Designing a minibinder for the 14 kDa phosphohistidine phosphatase

How does a small helical protein grip a surface where acidic side chains lie beside tyrosines and glutamines? Water already serves charged and polar groups well, so a binder has to repay whatever solvation it takes away. That is the problem at our site on the 14 kDa phosphohistidine phosphatase from Protostomia. The structures and binding effects here are model predictions, and experiments might show something different.

The target sequence is: MATSQTASVTSFKNPKLMSIPDVEIDKSGKFKYILIKVHDPDMDREFKHIVRGTAKAAYHADIYDMVVGQIEDKGLDCEILGGGRIEHDPSKKTIKIYGYSQQYGQADHSITHSILLRKFKDYDHITWSNEGY

Our starting binder, 93 residues long, is: NNDFEEDDFSEELLQELERLVEELASKPEIDMADVEALKRVIAENAGAFSPETKYFFAKQLKRLKPGLATPLQQRALRHMQKFLGLARAKLNQ

Co-folded model of the target and the binder:
Amino acid sequence: MATSQTASVTSFKNPKLMSIPDVEIDKSGKFKYILIKVHDPDMDREFKHIVRGTAKAAYHADIYDMVVGQIEDKGLDCEILGGGRIEHDPSKKTIKIYGYSQQYGQADHSITHSILLRKFKDYDHITWSNEGY
Amino acid sequence: NNDFEEDDFSEELLQELERLVEELASKPEIDMADVEALKRVIAENAGAFSPETKYFFAKQLKRLKPGLATPLQQRALRHMQKFLGLARAKLNQ
Repeated sequence: MATSQTASVTSFKNPKLMSIPDVEIDKSGKFKYILIKVHDPDMDREFKHIVRGTAKAAYHADIYDMVVGQIEDKGLDCEILGGGRIEHDPSKKTIKIYGYSQQYGQADHSITHSILLRKFKDYDHITWSNEGY
Repeated sequence: NNDFEEDDFSEELLQELERLVEELASKPEIDMADVEALKRVIAENAGAFSPETKYFFAKQLKRLKPGLATPLQQRALRHMQKFLGLARAKLNQ
């Protein structure tokens, strides 16, 4: 309970949530992405945000379909917070986050940015913009 | 960017879709007559929708089966409601 500041006293993390990778995006290229909130309905307000994106998806709805079954099979629930596009250049060690989904809305790219910074610690530039499509 | 196409909602079309989705969402059970009515309106107005929007609708509708609405089906209805809200906001600009 308490405030969100109890993170310093939590020695326990939800194993089901931990089993879901924070980031799964293509190793390179320009592709659609979605920001997803995953929560455990059995463990009172335990949740995390995850990032999913791939050029294999023609549409944002395809990315959601690729993810929803696996999350629900673990007894978790998920909600799309919005989408956009990622440009991932591993040769330059850069990521650009931008755009939006017409159907699911624009993701809060600052959240995606924070997640990608933790995943790609050796990258020179990870940037975001609410502009573009 | 080569796949960007905007939807072309009229006020009348948006009102009808909002009404149909709300009717579906207001019931504890999925009423397939409501689903078929929604499918018909979408098909009759296919020219108003981008390919991605048509695909989005098809994916949501495919999840809807008769009977007590499951959490997955409730999410499909909420995704459609959110989309129509975004469309409403854009139309009102």

The binder meets the target through an N-terminal loop and its third and fourth helices. Each trial alters the best design so far, the incumbent, and is judged against it.

We begin with L86V, in helix 4, which is predicted to weaken binding sharply. The leucine only grazes the target loop from Q102 to G105, and valine keeps no lasting contact. Such light contacts hardly explain so large a loss, though a beta-branched residue may suit the helix less well. We keep leucine.

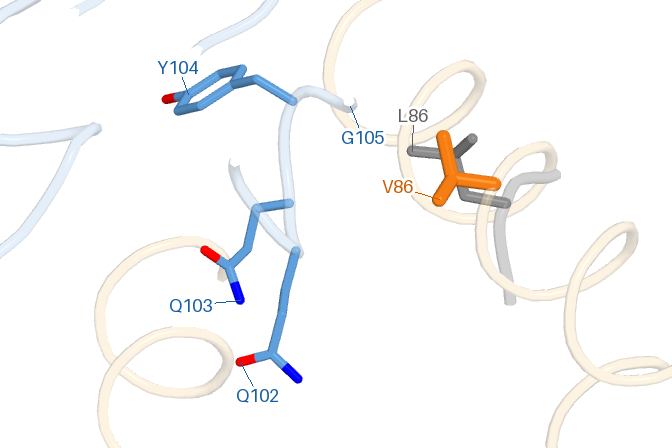
L86V is shown beside target Q102, Q103, Y104 and G105, with the old side chain gray, the new one orange and target residues blue. Only one of the repeated predictions is pictured each time, with dashes for its possible hydrogen bonds; some don't hold up in repeat predictions, and the text doesn't count them.

Trial 2 makes F4D in the N-terminal loop, and predicted binding weakens. Phenylalanine rests against target Q102 and Y133, whereas aspartate finds no stable partner. Farther off, binder R75 loses its hydrogen bond to target Y64. A small, charged side chain probably prefers water to the surface that the ring covers, and F4 stays.

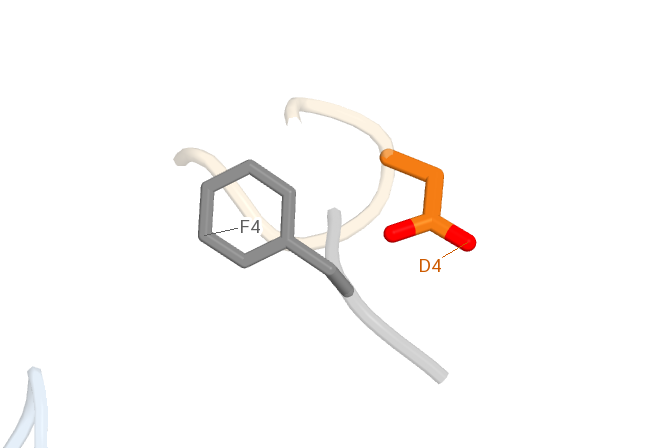
F4D is shown with the old binder laid onto the new pose, and no target residue near enough to draw.

Next comes F56V, in helix 3. It is predicted to weaken binding greatly. The phenyl ring lies against target Q103 and Y104, while valine merely brushes target A61. Contacts shift elsewhere too: binder K59 gains a salt bridge to target D62, but those from binder E52 to target K32 and binder R75 to target D77 disappear. Valine seems too short to fill the ring's place, so the starting design remains the incumbent.

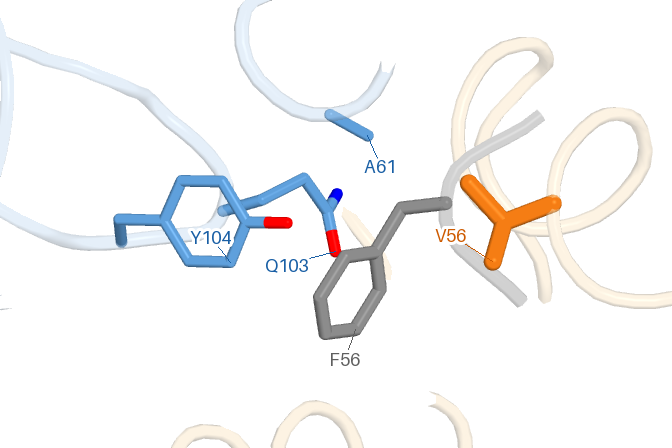
F56V appears with target A61, Q103 and Y104.

In trial 4, the helix 4 substitution L72R is predicted to strengthen binding. Leucine makes only glancing contact with target V68 and E72. Arginine forms a salt bridge with that glutamate, which happens to share its number. Binder R75 also settles against target C78, although binder E52 loses a hydrogen bond to the backbone of target H60. A long, positive side chain plausibly suits this acidic region better, and we carry L72R forward.

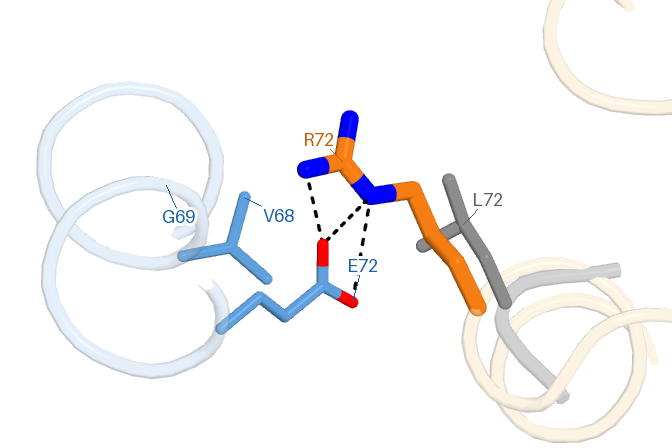
Target V68, G69 and E72 are drawn around L72R.

Trial 5 repeats F4D on the new incumbent, and again the substitution is predicted to weaken binding. This time aspartate does touch target Y133, but it lacks the phenylalanine's contact with target Q102. Simply reaching the surface appears to be insufficient, and we retain F4.

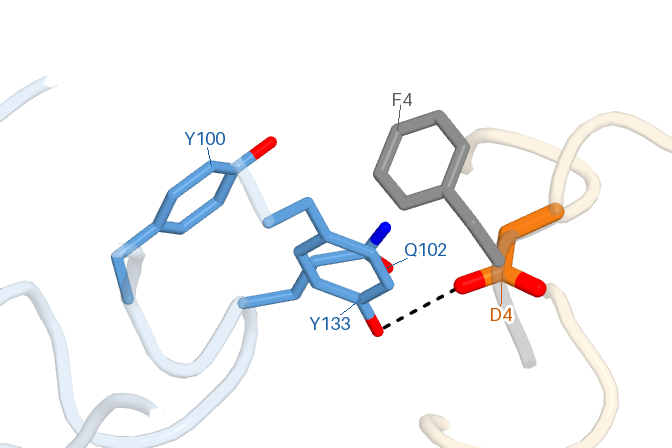
F4D is seen alongside target Y100, Q102 and Y133.

Trial 6 takes us to helix 3 with Y55V, and computed binding strengthens. Tyrosine lies across target Y59, A61 and D62 and hydrogen bonds to D62; valine keeps only the Y59 contact. Why might less be better? Binder K59 now nestles against target A61 and D62, and binder E52 regains its hydrogen bond to the backbone of target H60. The smaller residue may let its neighbours seat more closely. Y55V joins the incumbent.

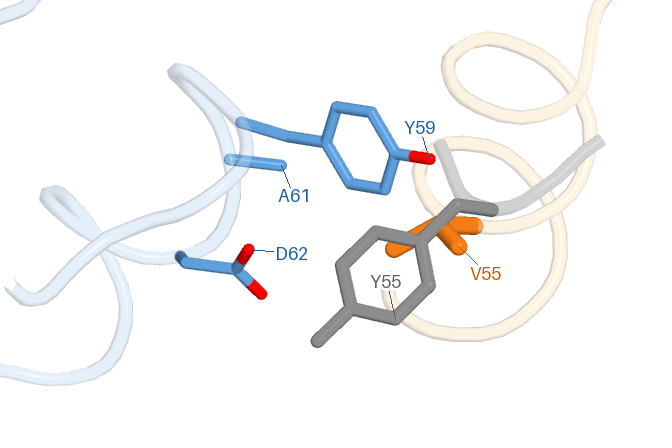
Y55V is shown with target Y59, A61 and D62.

With H79W, in helix 4, predicted binding is essentially unchanged. Histidine sits against target Y64, I80 and Y104, and tryptophan extends that footprint to E79. Binder Q60 gains a hydrogen bond to target Y104, but binder R75 gives up its hydrogen bond to target Y64 and its salt bridge to D77. The gains and losses may cancel, and histidine stays.

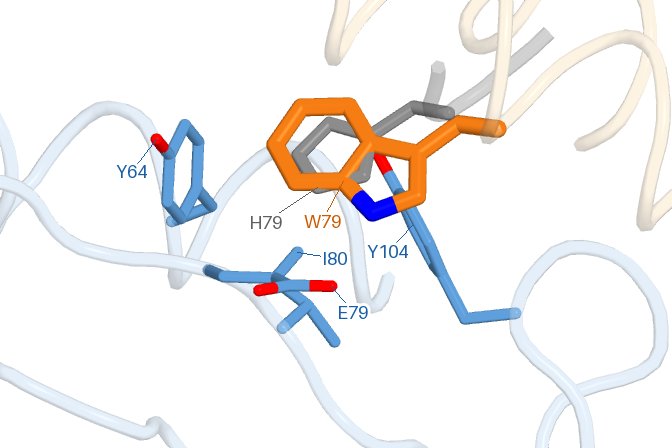
H79W is drawn among target Y64, E79, I80 and Y104.

Trial 8, E6D in the N-terminal loop, is predicted to leave binding about where it is. Either acid only skims target Q102, so shortening the side chain while preserving its charge probably disturbs little. The incumbent stands.

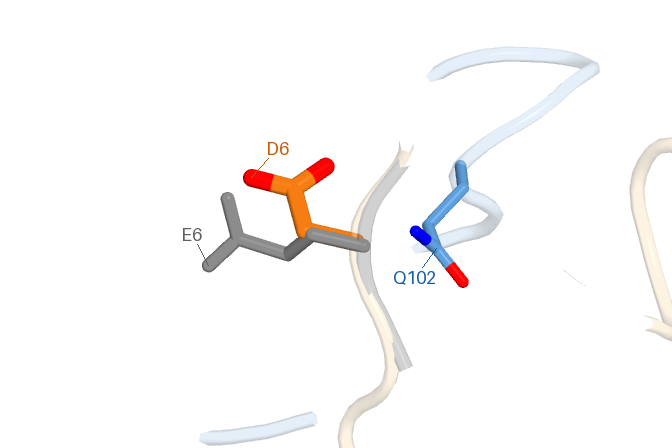
E6D appears next to target Q102.

Trial 9 is F56Y, in helix 3, and this substitution is predicted to weaken binding. Tyrosine meets target Q103 and Y104 as phenylalanine does. Over in helix 4, however, binder R75 loses its hydrogen bond to target Y64 and its contact with C78, and binder H79 also parts from Y64. Accommodating the hydroxyl may nudge the binder out of position. Together with the valine result, this suggests a close fit for phenylalanine, which we keep.

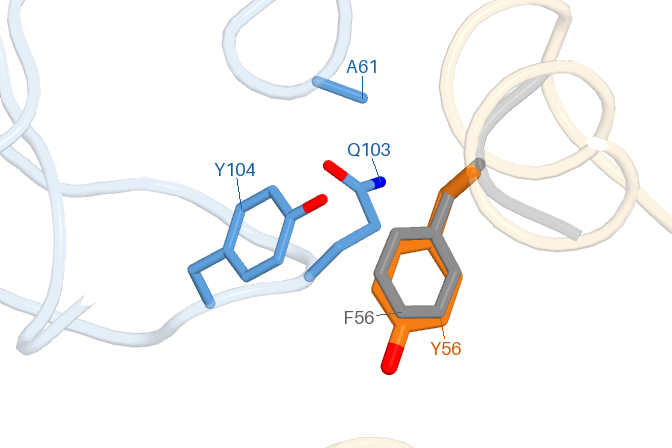
Target A61, Q103 and Y104 are shown around F56Y.

Further along helix 3, R63Y makes little difference to predicted binding. Arginine's salt bridge to target D65 becomes a hydrogen bond from tyrosine to the same residue. A neutral donor apparently serves about as well as a charged one here. The incumbent retains R63.

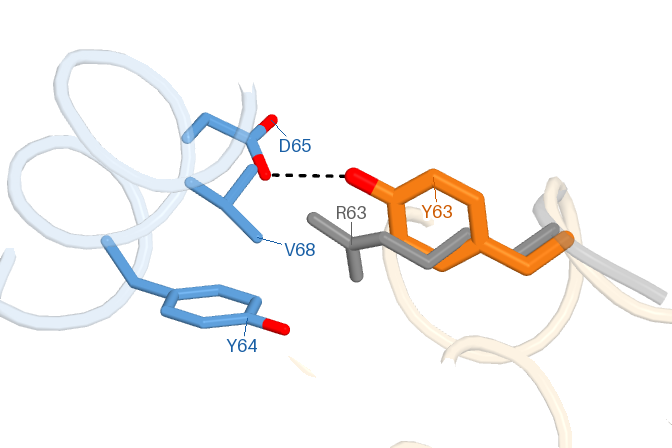
R63Y is seen with target Y64, D65 and V68.

In trial 11 we make F83E, in helix 4, and modelled binding weakens severely. Phenylalanine covers target Q102 and Q103, while glutamate holds on to Q103 alone. A new contact between binder K82 and target Y104 does not make up the difference. The likely cost is replacing a broad nonpolar face with a carboxylate that must shed water without gaining a salt bridge. F83 remains.

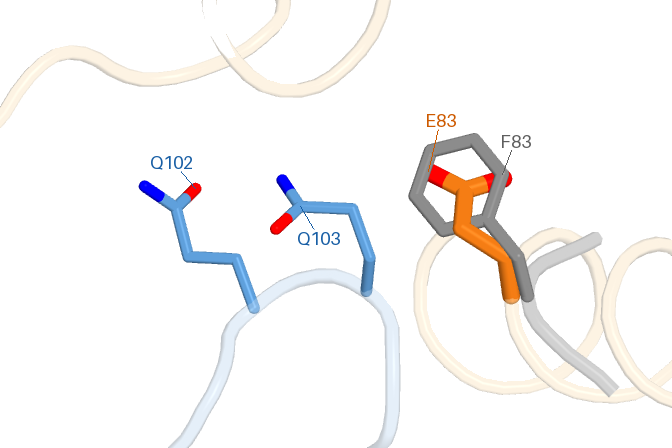
F83E is drawn beside target Q102 and Q103.

Trial 12 combines substitutions in helices 3 and 4, Q60N+R75I, and the pair is predicted to strengthen binding. At binder position 60, either amide only grazes target Y104. At 75, arginine's salt bridges to target E72 and D77 and its hydrogen bonds to Y64 and the C78 backbone give way to isoleucine lying against C78 and E79.

The other arginines adjust. Binder R63 switches from target D65 to E72, and binder R72 gains hydrogen bonds to the backbone of target E72 and L76. Binder E52, meanwhile, loses a hydrogen bond to target Y133. Perhaps thinning a crowd of positive charges lets the rest engage better, but we cannot credit either substitution alone. Both go forward.

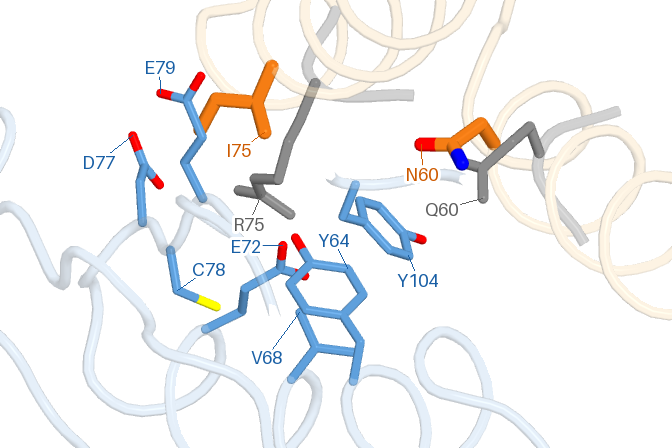
Q60N+R75I is shown with target Y64, V68, E72, D77, C78, E79 and Y104.

Trial 13, F4L+R72H, alters the loop and helix 4, with no appreciable change in predicted binding. Leucine preserves the phenylalanine's contacts with target Q102 and Y133. Histidine gives up arginine's salt bridges to target E72 and D77, yet touches both and hydrogen bonds to D77 and the L76 backbone. Those polar contacts may compensate for the lost charge pairing. Neither substitution is adopted.

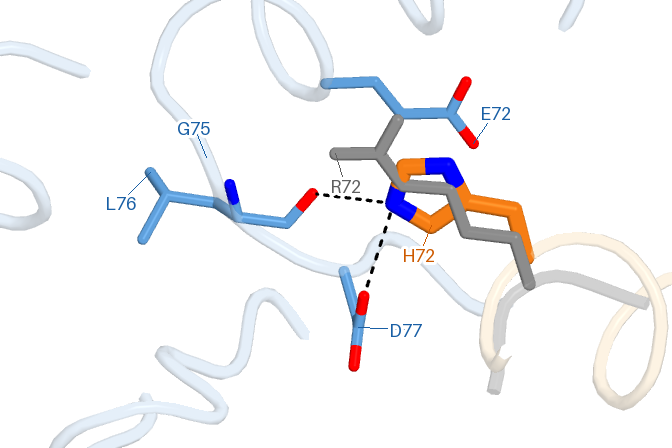
R72H appears with target E72, G75, L76 and D77.

Trial 14 takes F4L alone, and predicted binding again holds level. Leucine covers target Q102 and Y133 as the ring does, which suggests that this loop position needs nonpolar bulk, aromatic or otherwise. That fits the aspartate results, and it implies that R72H is roughly neutral in the preceding pair. We stay with F4.

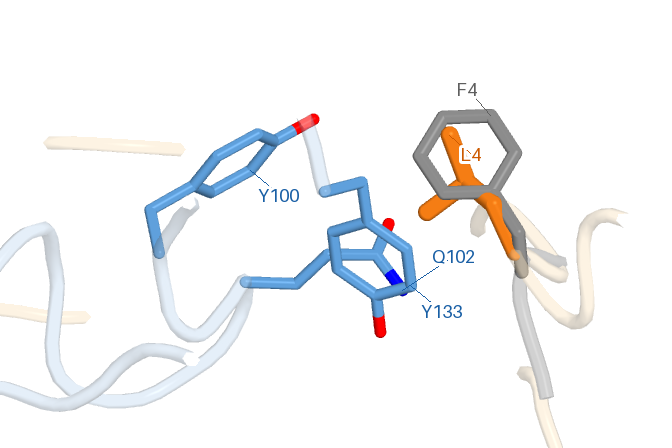
Target Y100, Q102 and Y133 are drawn around F4L.

Now consider E52W, in helix 3, which is predicted to weaken binding by a wide margin. Glutamate forms a salt bridge with target K32, hydrogen bonds to both the side chain and backbone of H60, and lies against Y59 and Q103. Tryptophan touches Y59 and Q102 but makes none of those polar links. Binder F4 and E5 also lose their hold on target Q102. The bulky ring probably both dismantles a polar anchor and displaces the binder's loop, and we keep E52.

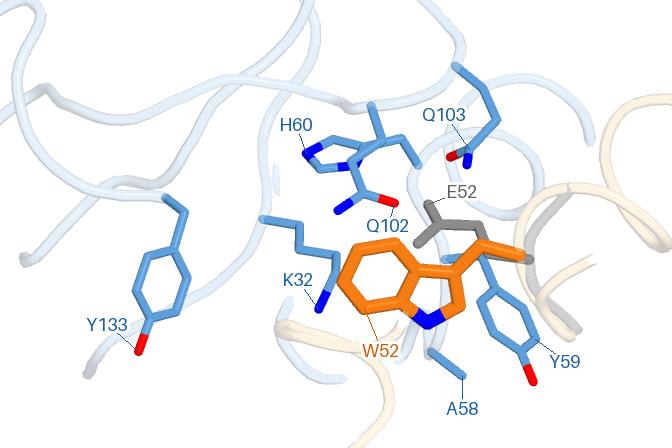
E52W is seen among target K32, A58, Y59, H60, Q102, Q103 and Y133.

Trial 16 places D3S in the N-terminal loop and is predicted to have little effect on binding. Aspartate forms salt bridges with target K32 and R85, whereas serine just brushes target Y133. Charge pairs on a loop may earn little once we allow for lost hydration and mobility. The incumbent is unchanged.

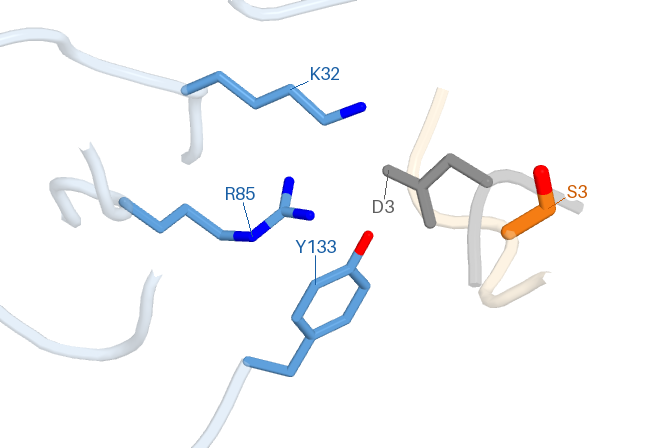
D3S is shown beside target K32, R85 and Y133.

The best design overall is therefore the incumbent from trial 12. It carries Y55V+Q60N+L72R+R75I and is predicted to bind far more strongly than the start, with a confidently modelled interface.

Its sequence is: NNDFEEDDFSEELLQELERLVEELASKPEIDMADVEALKRVIAENAGAFSPETKVFFAKNLKRLKPGLATPRQQIALRHMQKFLGLARAKLNQ

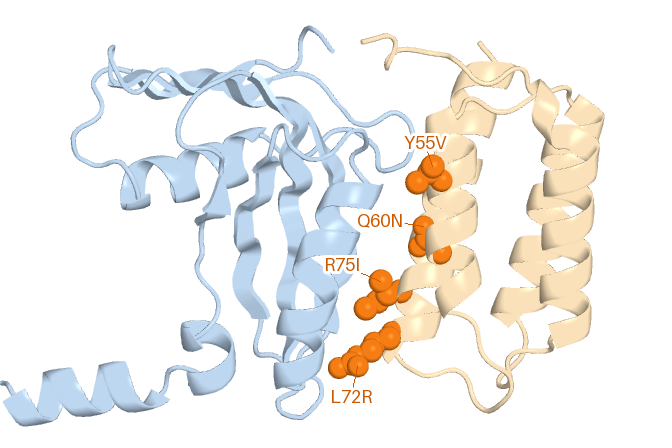
The whole final complex has the target in pale blue and the binder in pale orange, with side chains that differ from the start as orange spheres.

So what does this target want? The predictions favor a glutamate at binder position 52, linked to target K32 and H60, and nonpolar side chains along the target loop from Q102 to Y104. That means phenylalanine at binder positions 56 and 83, leucine at 86, and either phenylalanine or leucine at 4. At 55 they prefer compact valine to tyrosine. Facing the target's acidic patch, they favor arginine over leucine at binder position 72, with histidine apparently tolerated, and isoleucine at 75 together with asparagine at 60. Binder positions 3, 6, 63 and 79 accept the alternatives tried.

The predictions argue against putting an acid at binder position 4 or 83, shrinking 56 or 86 to valine, adding a hydroxyl to the ring at 56, or trading the glutamate at 52 for tryptophan.